# Fitting a minibinder to RecX

The surface this binder covers on Aeromicrobium RecX, a regulatory protein, combines helices and their connecting loops, with hydrophobic side chains lying among charged ones. The binder is a helical miniprotein of 91 residues. All structures and binding effects described here are calculated, and none is measured.

Target sequence: MSPEELTSFAKEIVVRKLSERAHSRSDLAQALAKKQVPEGVVEATLDKFEVAGLIDDEEFARSWVQARQRGKGLSSRALAMELRRKGVDDEISKEVLSEIDPEAEVQAAHRLVQTKLRSMARFDDTTKIRRLTGMLARKGYSPQMAFDVVRQELGAEAQALDSM

Starting binder: DDDDEDRKEFFEFKRQMLEQFFEAAERYKKSGSGISAKDFVKEFRKFFEKEFKQFFDKVGLKNKNNKEVVRELRKFRKRFLRIDWEYLLDN

In silico complex, binder last:
């Protein structure tokens, strides 16, 4: 392929990918490399799209955080690890994650526990505590927050039963 | 998930606008048109504004009490118009 043909090929792939969803620059570079586009052509193509603003890792990071927090209830720590795997610069990740409302993060942990508790009616409190704090730990919540959230939710469950 | 349908409509609109730009840009470059790149981009922005208004009105009617959907659409418009379309045309 001529350099012009490789450039047109790379542009077509990037346009198609960006039309499907947001991508980090790193995601697009990997997609082009899988199509065996030479690294020089990859970087030149992505530089053009980035200068124009069609590739924007800050915008990608904001979209990713919103979707993953809403859909999976991940903590900011877990979100930071995901963004690093997507090749987003750590300074961009720090800026985007600093915009998360701390109360929204706490409320997400509460919703995760509330939802899970609905399927745990037959377990004793010791088992509920262990499993629920483990679930929150896997989503990147600190041990302190995980325990506090679980304790509060189990207390609320106990009060609801007493009012029957 | 019900959010999947709204995301599909949004990305289909974005796809159409990107395709329209690159197809029209290719014709512009080949034709030896007498209009400037700046004027071409101005006309593309007018086209986008017209198409976005129709899309926004359609989606807004389905979600008229959903402030988050309206906010996300306005953010998209602002960001899309800030893209340096003239730079893309020239390069």
């Amino acid at each position: 392929m001529s350099p012009e043909e490789l450039t047109s090929f790379a542009k077509e792939i990037v346009v198609r990918k960006l039309s499907e969803r947001a991508h980090s620059r790193s995601d697009l570079a990997q997609a082009l490399a899988k199509k065996q586009v030479p690294e020089g052509v990859v970087e030149a193509t992505l530089d053009k799209f980035e200068v124009a603003g069609l590739i924007d890792d800050e915008e990608f990071a904001r979209s990713w955080v919103q979707a993953r927090q809403r859909g999976k209830g991940l903590s900011s720590r877990a979100l930071a690890m995901e963004l690093r795997r997507k090749g987003v610069d750590d300074e961009i990740s720090k800026e985007v994650l600093s915009e998360i409302d701390p109360e929204a993060e706490v409320q997400a942990a509460h919703r995760l526990v509330q939802t899970k508790l609905r399927s745990m009616a037959r377990f004793d409190d010791t088992t509920k505590i262990r499993r629920l704090t483990g679930m929150l730990a896997r989503k990147g919540y600190s041990p302190q927050m995980a325990f506090d959230v679980v304790r509060q939710e189990l207390g609320a469950e106990a009060q609801a039963l007493d009012s029957m | 998930d019900d959010d999947d349908e709204d995301r599909k409509e949004f990305f289909e609109f974005k796809r159409q606008m990107l395709e329209q730009f690159f197809e029209a840009a290719e014709r512009y470059k080949k034709s030896g048109s007498g209009i400037s790149a700046k004027d071409f981009v101005k006309e593309f922005r007018k086209f986008f504004e017209k198409e976005f208004k129709q899309f926004f009105d359609k989606v807004g009617l389905k979600n008229k009490n959903n402030k988050e959907v309206v906010r996300e659409l306005r953010k998209f418009r602002k960001r899309f118009l800030r893209i340096d379309w003239e730079y893309l045309l020239d390069n």

Initially, the binder's first helix lies along target Val15 and Ser19 to Arg21, and reaches Phe49. Its third helix forms salt bridges with target Glu59 and Arg70, while its C-terminal stretch covers target Lys48, Val51, Ala52 and Leu54. This design is the current lead until a candidate outperforms it. Every mutation is in the binder.

## Candidate 1

**Problem.** Do asparagine in place of Phe11, lysine in place of Glu72 and alanine in place of Ile83 help or hurt predicted binding?

**Solution.** They hurt badly, leaving no reliable model of the complex. In the current lead, Phe11 rests against target Glu20 and Arg21, Glu72 grazes target Gln66, and Ile83 covers target Ala52 and Leu54. Lost hydrophobic bulk is a plausible cause, but the charge reversal could also contribute.

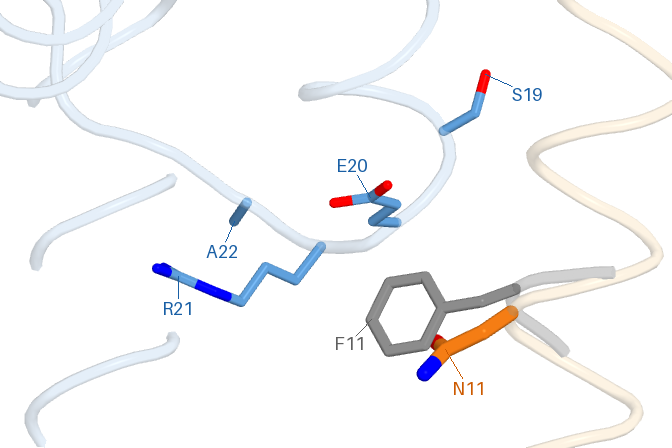
Asparagine in place of Phe11, laid onto the earlier pose near target Ser19 to Ala22, with the old side chain gray, the new one orange and target residues blue. Here and below, any dashes link polar atoms that lie close in one sampled model; the discussion ignores those that don't recur across predictions.

## Candidate 2

**Problem.** Would you expect alanine in place of Phe11 and tyrosine in place of Glu68 to help the binder engage the target?

**Solution.** No, predicted engagement seems unaffected. Ala11 only brushes target Ser19 and Glu20, and Tyr68 trades a salt bridge with target Arg70 for a glancing touch. Neither the ring nor the bridge appears essential, which points suspicion for candidate 1 toward its other mutations.

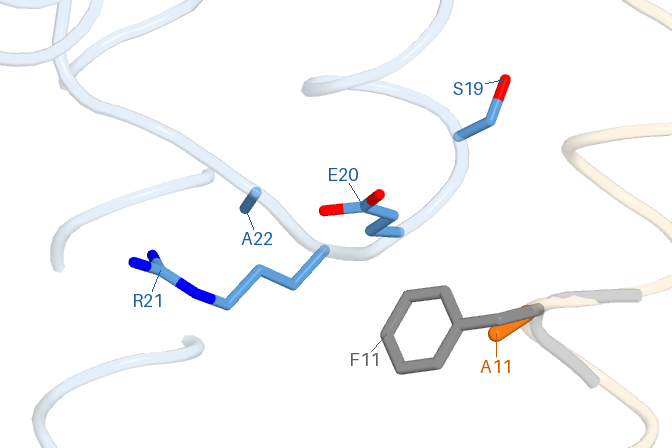
Alanine in place of Phe11, beside target Ser19, Glu20, Arg21 and Ala22.

## Candidate 3

**Problem.** What are valine in place of Phe22, leucine in place of Glu68 and tryptophan in place of Asn91 likely to do to binding?

**Solution.** Likely nothing overall, though the modelled binder shifts. Val22 keeps little of phenylalanine's contact with target Val15 and Phe49, and Leu68 leaves target Arg70. Position 91 moves from target Lys11 and Lys48 to Glu12. Binder Lys14 takes over from Arg79 in pairing with target Glu59, so new contacts may offset the losses.

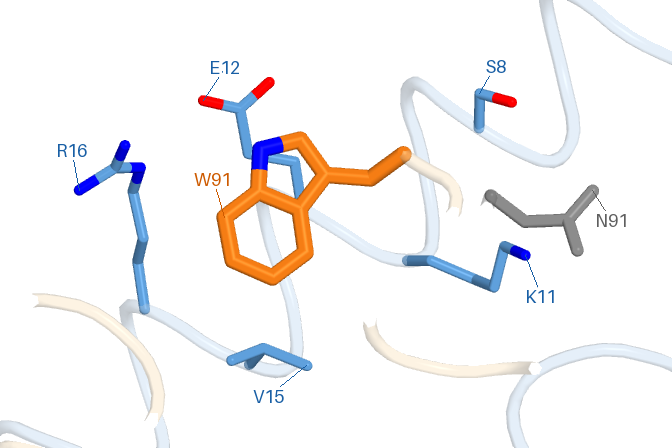
Tryptophan in place of Asn91 near target Lys11, Glu12 and Val15, with the old binder laid onto the new pose.

## Candidate 4

**Problem.** Do alanine in place of Arg15 and glutamate in place of Asp84 help or hurt in the model?

**Solution.** They hurt greatly, and the binder cannot be placed with confidence. In the current lead, Arg15 lies against target Ser19, and Asp84 shares a backbone hydrogen bond with target Ala52. Alanine removes most of a long side chain, while glutamate might reshape the binder's loop. Either could be responsible.

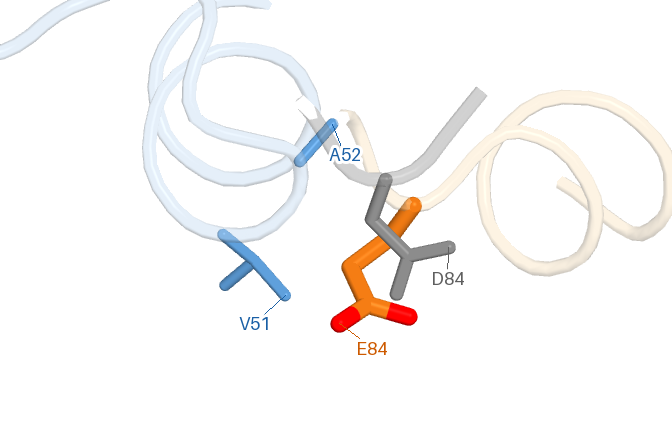
Glutamate in place of Asp84, beside target Val51 and Ala52.

## Candidate 5

**Problem.** Would you expect leucine in place of Ile83 and proline in place of Asp84 to aid engagement?

**Solution.** No, they should hinder it severely, and no dependable pose emerges. The original loop residues fit against target Ala52 and Leu54. Proline restricts the backbone and lacks an amide hydrogen, which could disrupt the bond to Ala52, although leucine's different branching may matter too.

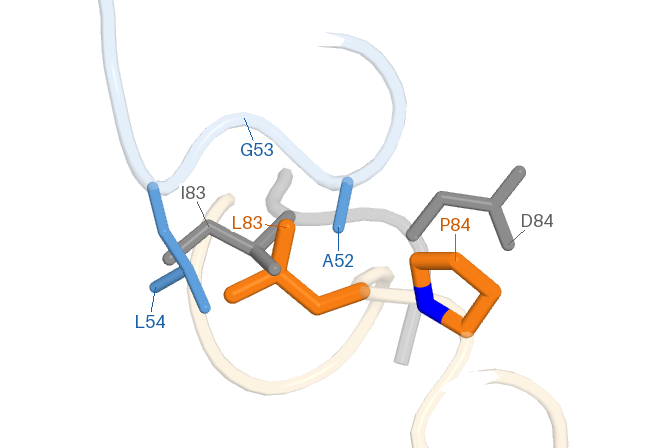
Leucine in place of Ile83 and proline in place of Asp84, near target Ala52, Gly53 and Leu54.

## Candidate 6

**Problem.** What are arginine in place of Lys14 and valine in place of Tyr87 likely to do to binding?

**Solution.** Likely enhance it, so both mutations enter the current lead. Lys14 merely grazes target Leu18, whereas arginine, with its longer reach, hydrogen-bonds to that residue's backbone. Val87 keeps tyrosine's contacts with target Val51 and Ala52 but gives up Lys48. Nearby, binder Leu88 reaches target Phe49, and Asp90 bonds through its backbone to target Lys48. This candidate cannot apportion the credit.

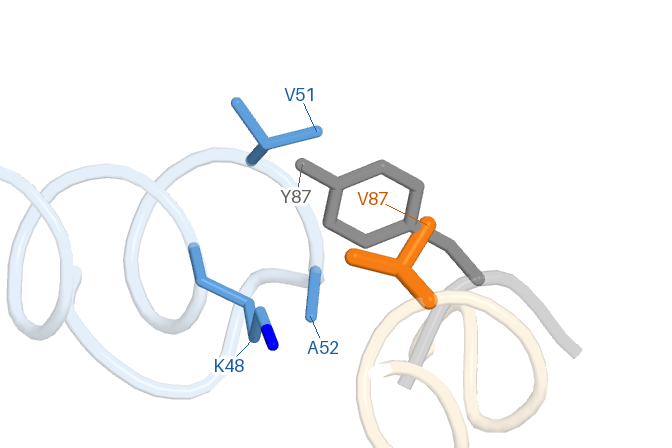
Valine in place of Tyr87, beside target Lys48, Val51 and Ala52.

## Candidate 7

**Problem.** Does glutamine in place of Phe22 help or hurt predicted binding?

**Solution.** It hurts sharply, and the model finds no convincing placement. Phe22 sits on a hydrophobic patch made of target Val15, Phe49 and Leu54, which offers a polar amide few partners. Since valine is tolerated in candidate 3, albeit with other mutations and a shifted pose, polarity may be more damaging here than lost size.

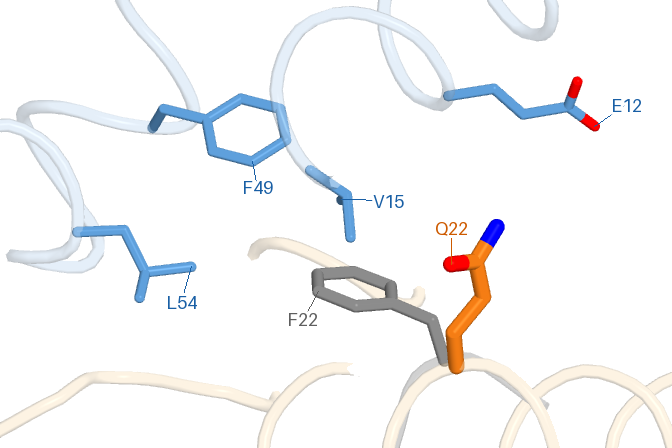
Glutamine in place of Phe22, near target Glu12, Val15, Phe49 and Leu54.

## Candidate 8

**Problem.** Would you expect isoleucine in place of the binder's Leu18 to improve engagement?

**Solution.** Yes, it should help, and this becomes the current lead. Leucine contacts target Leu54, while isoleucine spans both Leu54 and Ser19. The two are equal in size, so branching nearer the backbone probably suits this space. Elsewhere, binder Asp4 gains a salt bridge with target Arg70, and Val87 loses touch with target Val51.

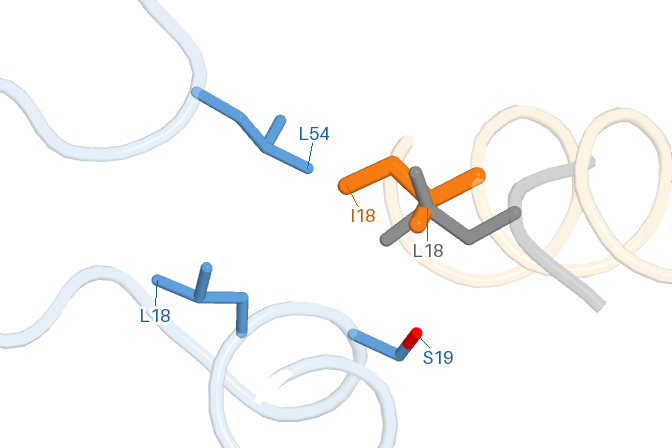
Isoleucine in place of binder Leu18, beside target Leu18, Ser19 and Leu54.

## Candidate 9

**Problem.** What are leucine in place of Phe55, aspartate in place of Glu72 and arginine in place of Lys75 likely to do to binding?

**Solution.** Likely enhance it, and all three join the current lead. None of the old residues holds a lasting contact with the target, nor does Leu55. Asp72, however, hydrogen-bonds to target Gln66. Arg75 forms a salt bridge with target Glu99 and lies against Arg62 despite their shared charge, as flat guanidinium groups can. These third-helix contacts plausibly explain the gain, though no mutation is tested alone.

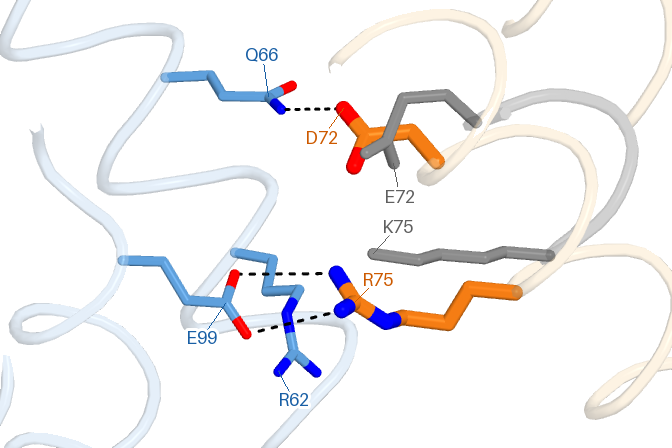
Arginine in place of Lys75 and aspartate in place of Glu72, near target Arg62, Gln66 and Glu99.

## Candidate 10

**Problem.** Does tyrosine in place of Val87 help or hurt predicted binding?

**Solution.** Neither, so valine stays. Both touch target Lys48, with tyrosine exchanging Ala52 for Val51, while binder Asp72 loses its bond to target Gln66. This reversal hints that Arg14 supplies the gain in candidate 6, though the rest of the binder now differs.

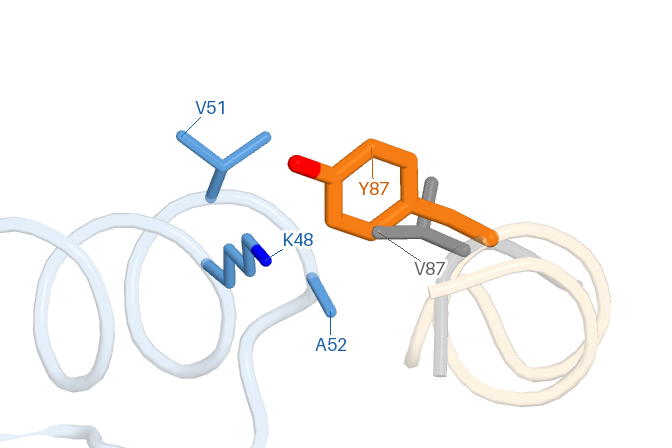
Tyrosine in place of Val87, beside target Lys48, Val51 and Ala52.

## Candidate 11

**Problem.** Would you expect tryptophan in place of Asn91 to aid engagement?

**Solution.** No, modelled engagement is about the same. Asparagine hydrogen-bonds to target Lys11 and Lys48. Tryptophan keeps a backbone bond to Lys11 and spreads over both lysines and target Thr7, Thr45 and Phe49. The broader contact may only repay the lost polar bonding, or count for little at a mobile chain end.

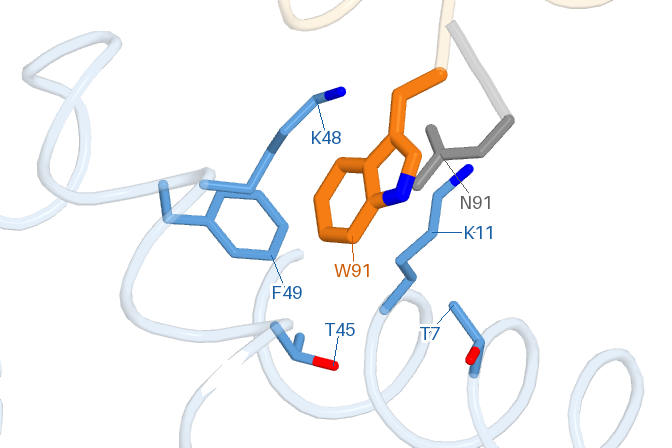
Tryptophan in place of Asn91, among target Thr7, Lys11, Thr45, Lys48 and Phe49.

## Candidate 12

**Problem.** What are leucine in place of Glu19, asparagine in place of Glu51 and histidine in place of Arg79 likely to do to binding?

**Solution.** Likely nothing. Leu19 meets target Ser19 more fully than glutamate does, and position 51 remains off the interface. His79 gives up arginine's salt bridges with target Asp56 and Glu59, but hydrogen-bonds to Asp56 and keeps the bond to the backbone of target Gly53. Hydrogen bonding may suffice here, or gains elsewhere may mask a loss.

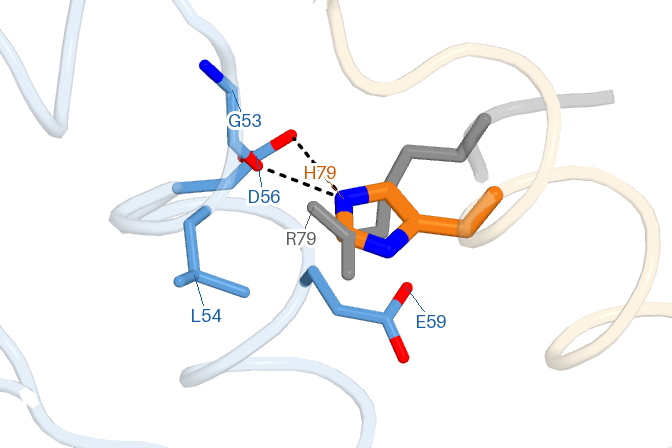
Histidine in place of Arg79, near target Gly53, Leu54, Asp56 and Glu59.

## Candidate 13

**Problem.** Do methionine in place of Phe80, valine in place of Ile83 and tyrosine in place of Val87 help or hurt in the model?

**Solution.** They hurt. Tyr87 adds contact with target Val51 and is neutral alone, which implicates the others. The shorter Val83 keeps target Leu54 but loses Gly53. Position 80 has no persistent target contact with either residue, though methionine could disturb the binder's own packing.

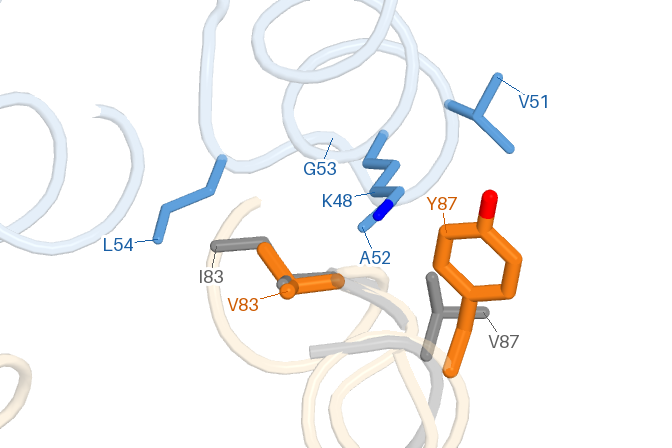
Tyrosine in place of Val87 and valine in place of Ile83, along target Lys48 and Val51 to Leu54.

## Candidate 14

**Problem.** Would you expect histidine in place of Glu68 to aid engagement?

**Solution.** No, it makes no appreciable predicted difference. Glu68's initial salt bridge with target Arg70 is absent from the current lead, and histidine finds no regular partner either. That fits the tolerance of tyrosine and leucine here.

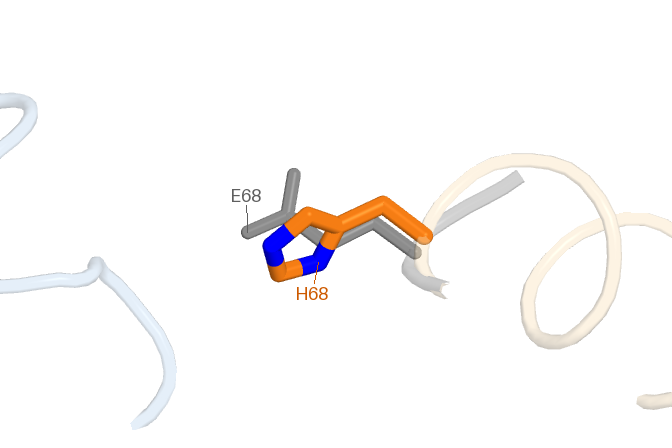
Histidine in place of Glu68, with no target residue near enough to draw.

## Candidate 15

**Problem.** What is glutamine in place of Arg15 likely to do to binding?

**Solution.** Likely diminish it greatly. Glutamine keeps arginine's contact with target Ser19, adds Glu20 and Arg21, and hydrogen-bonds to the backbone of target Leu18. Meanwhile, binder Arg14 loses its bond to that backbone, and Arg79 its hold on target Gly53 and its packing against Asp56. Arg15 may help seat the binder so that those contacts form, which would also fit candidate 4.

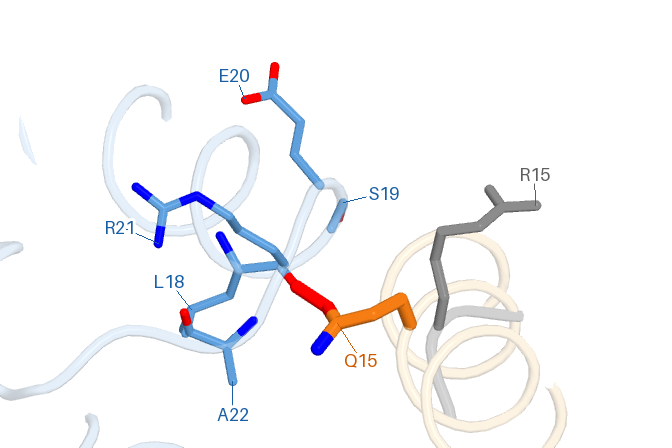
Glutamine in place of Arg15, beside target Leu18 to Ala22.

## Candidate 16

**Problem.** Do valine in place of Ile18 and lysine in place of Arg71 help or hurt predicted binding?

**Solution.** They hurt heavily. The smaller Val18 still touches target Ser19 but no longer reaches Leu54. Lys71 fails to keep arginine's salt bridge with target Glu99, and binder Arg75 loses its bridge there too. Both mutations preserve chemical class while shortening reach, and either could account for the drop.

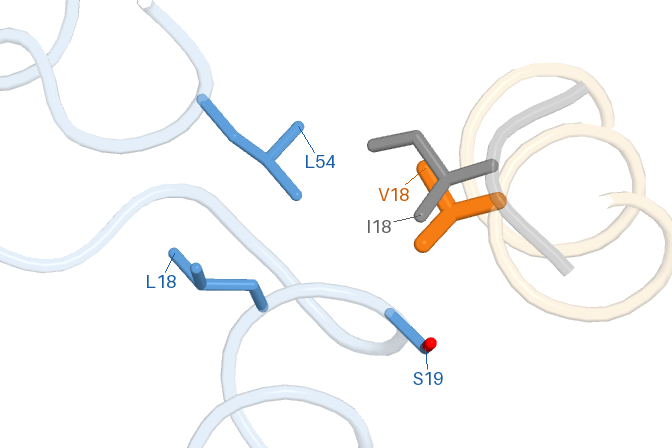
Valine in place of Ile18, near target Leu18, Ser19 and Leu54.

## Candidate 17

**Problem.** Would you expect histidine in place of Glu68 together with tyrosine in place of Val87 to aid engagement?

**Solution.** No, predicted engagement is essentially unchanged, as with each alone. His68 stays clear of the target, and Tyr87 matches valine's contacts with target Lys48 and Ala52. Binder Arg79 loses its bond to target Gly53 and its bridge to Glu59 without evident cost.

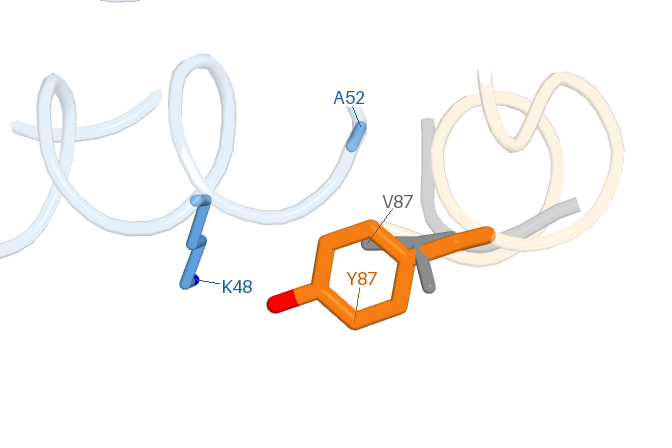
Tyrosine in place of Val87, beside target Lys48 and Ala52.

## Candidate 18

**Problem.** What are leucine in place of Arg14 and leucine in place of Ile83 likely to do to binding?

**Solution.** Likely diminish it severely. Leu14 can form neither arginine's hydrogen bond to the backbone of target Leu18 nor its salt bridge with Glu59. Binder Ile18 also slips off target Ser19, and Phe22 off target Leu54. Leu83 retains contact with target Gly53 and Leu54, making position 14 the likelier cause, although Leu83 also appears in the poorly performing candidate 5.

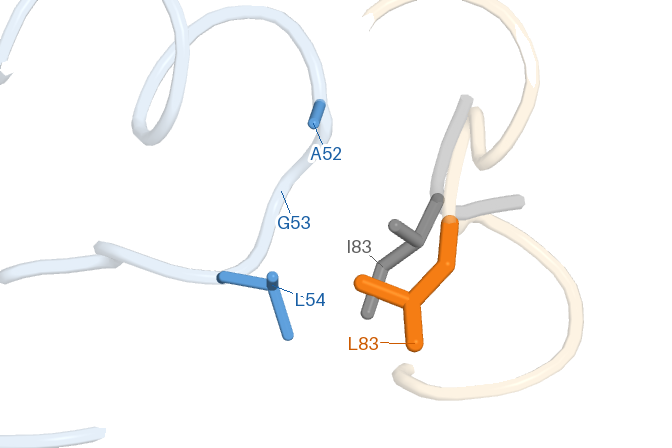
Leucine in place of Ile83, near target Ala52, Gly53 and Leu54.

## What this target wants from a binder

The best design is candidate 9, which carries Arg14, Ile18, Leu55, Asp72, Arg75 and Val87. Its predicted binding is far better than the starting design's, and its interface is modelled with confidence.

Final binder: DDDDEDRKEFFEFRRQMIEQFFEAAERYKKSGSGISAKDFVKEFRKFFEKEFKQLFDKVGLKNKNNKEVVRDLRRFRKRFLRIDWEVLLDN

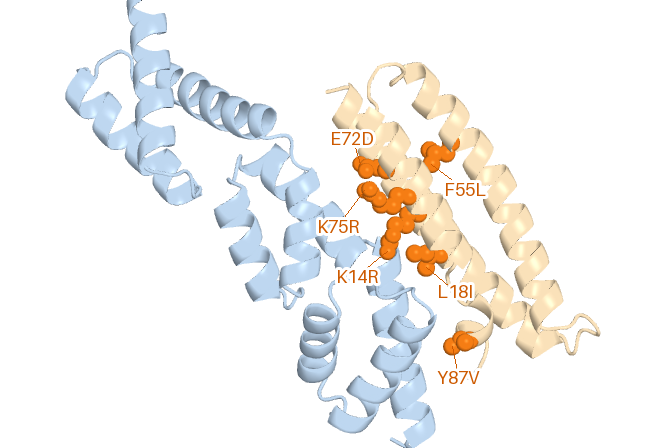
The final complex, with the target pale blue, the binder pale orange and side chains that differ from the start as orange spheres.

The predictions favor hydrophobic cover around target Leu54: isoleucine at binder position 18, phenylalanine at 22, and Ile83 and Leu88 from the C-terminal stretch. Binder Asp84 adds a backbone bond to target Ala52. Every candidate altering 83 or 84 fares worse, though always alongside another mutation.

Around this center, they favor long, positive side chains. Binder Arg14 links the backbone of target Leu18 with Glu59, Arg15 rests on target Ser19, and Arg71 and Arg75 pair with target Glu99. Binder Asp72 supplies a hydrogen bond to target Gln66, and position 79 accepts arginine or histidine beside target Asp56. Binder positions 11, 68, 87 and 91 appear more forgiving.

The clearest changes to avoid are glutamine at 15 or 22, each predicted to be very damaging alone. Shortening 18 or 83, replacing Arg14 or Arg71, and altering Asp84 also look risky. Extra local contacts bring no predicted benefit when they come at the expense of this network.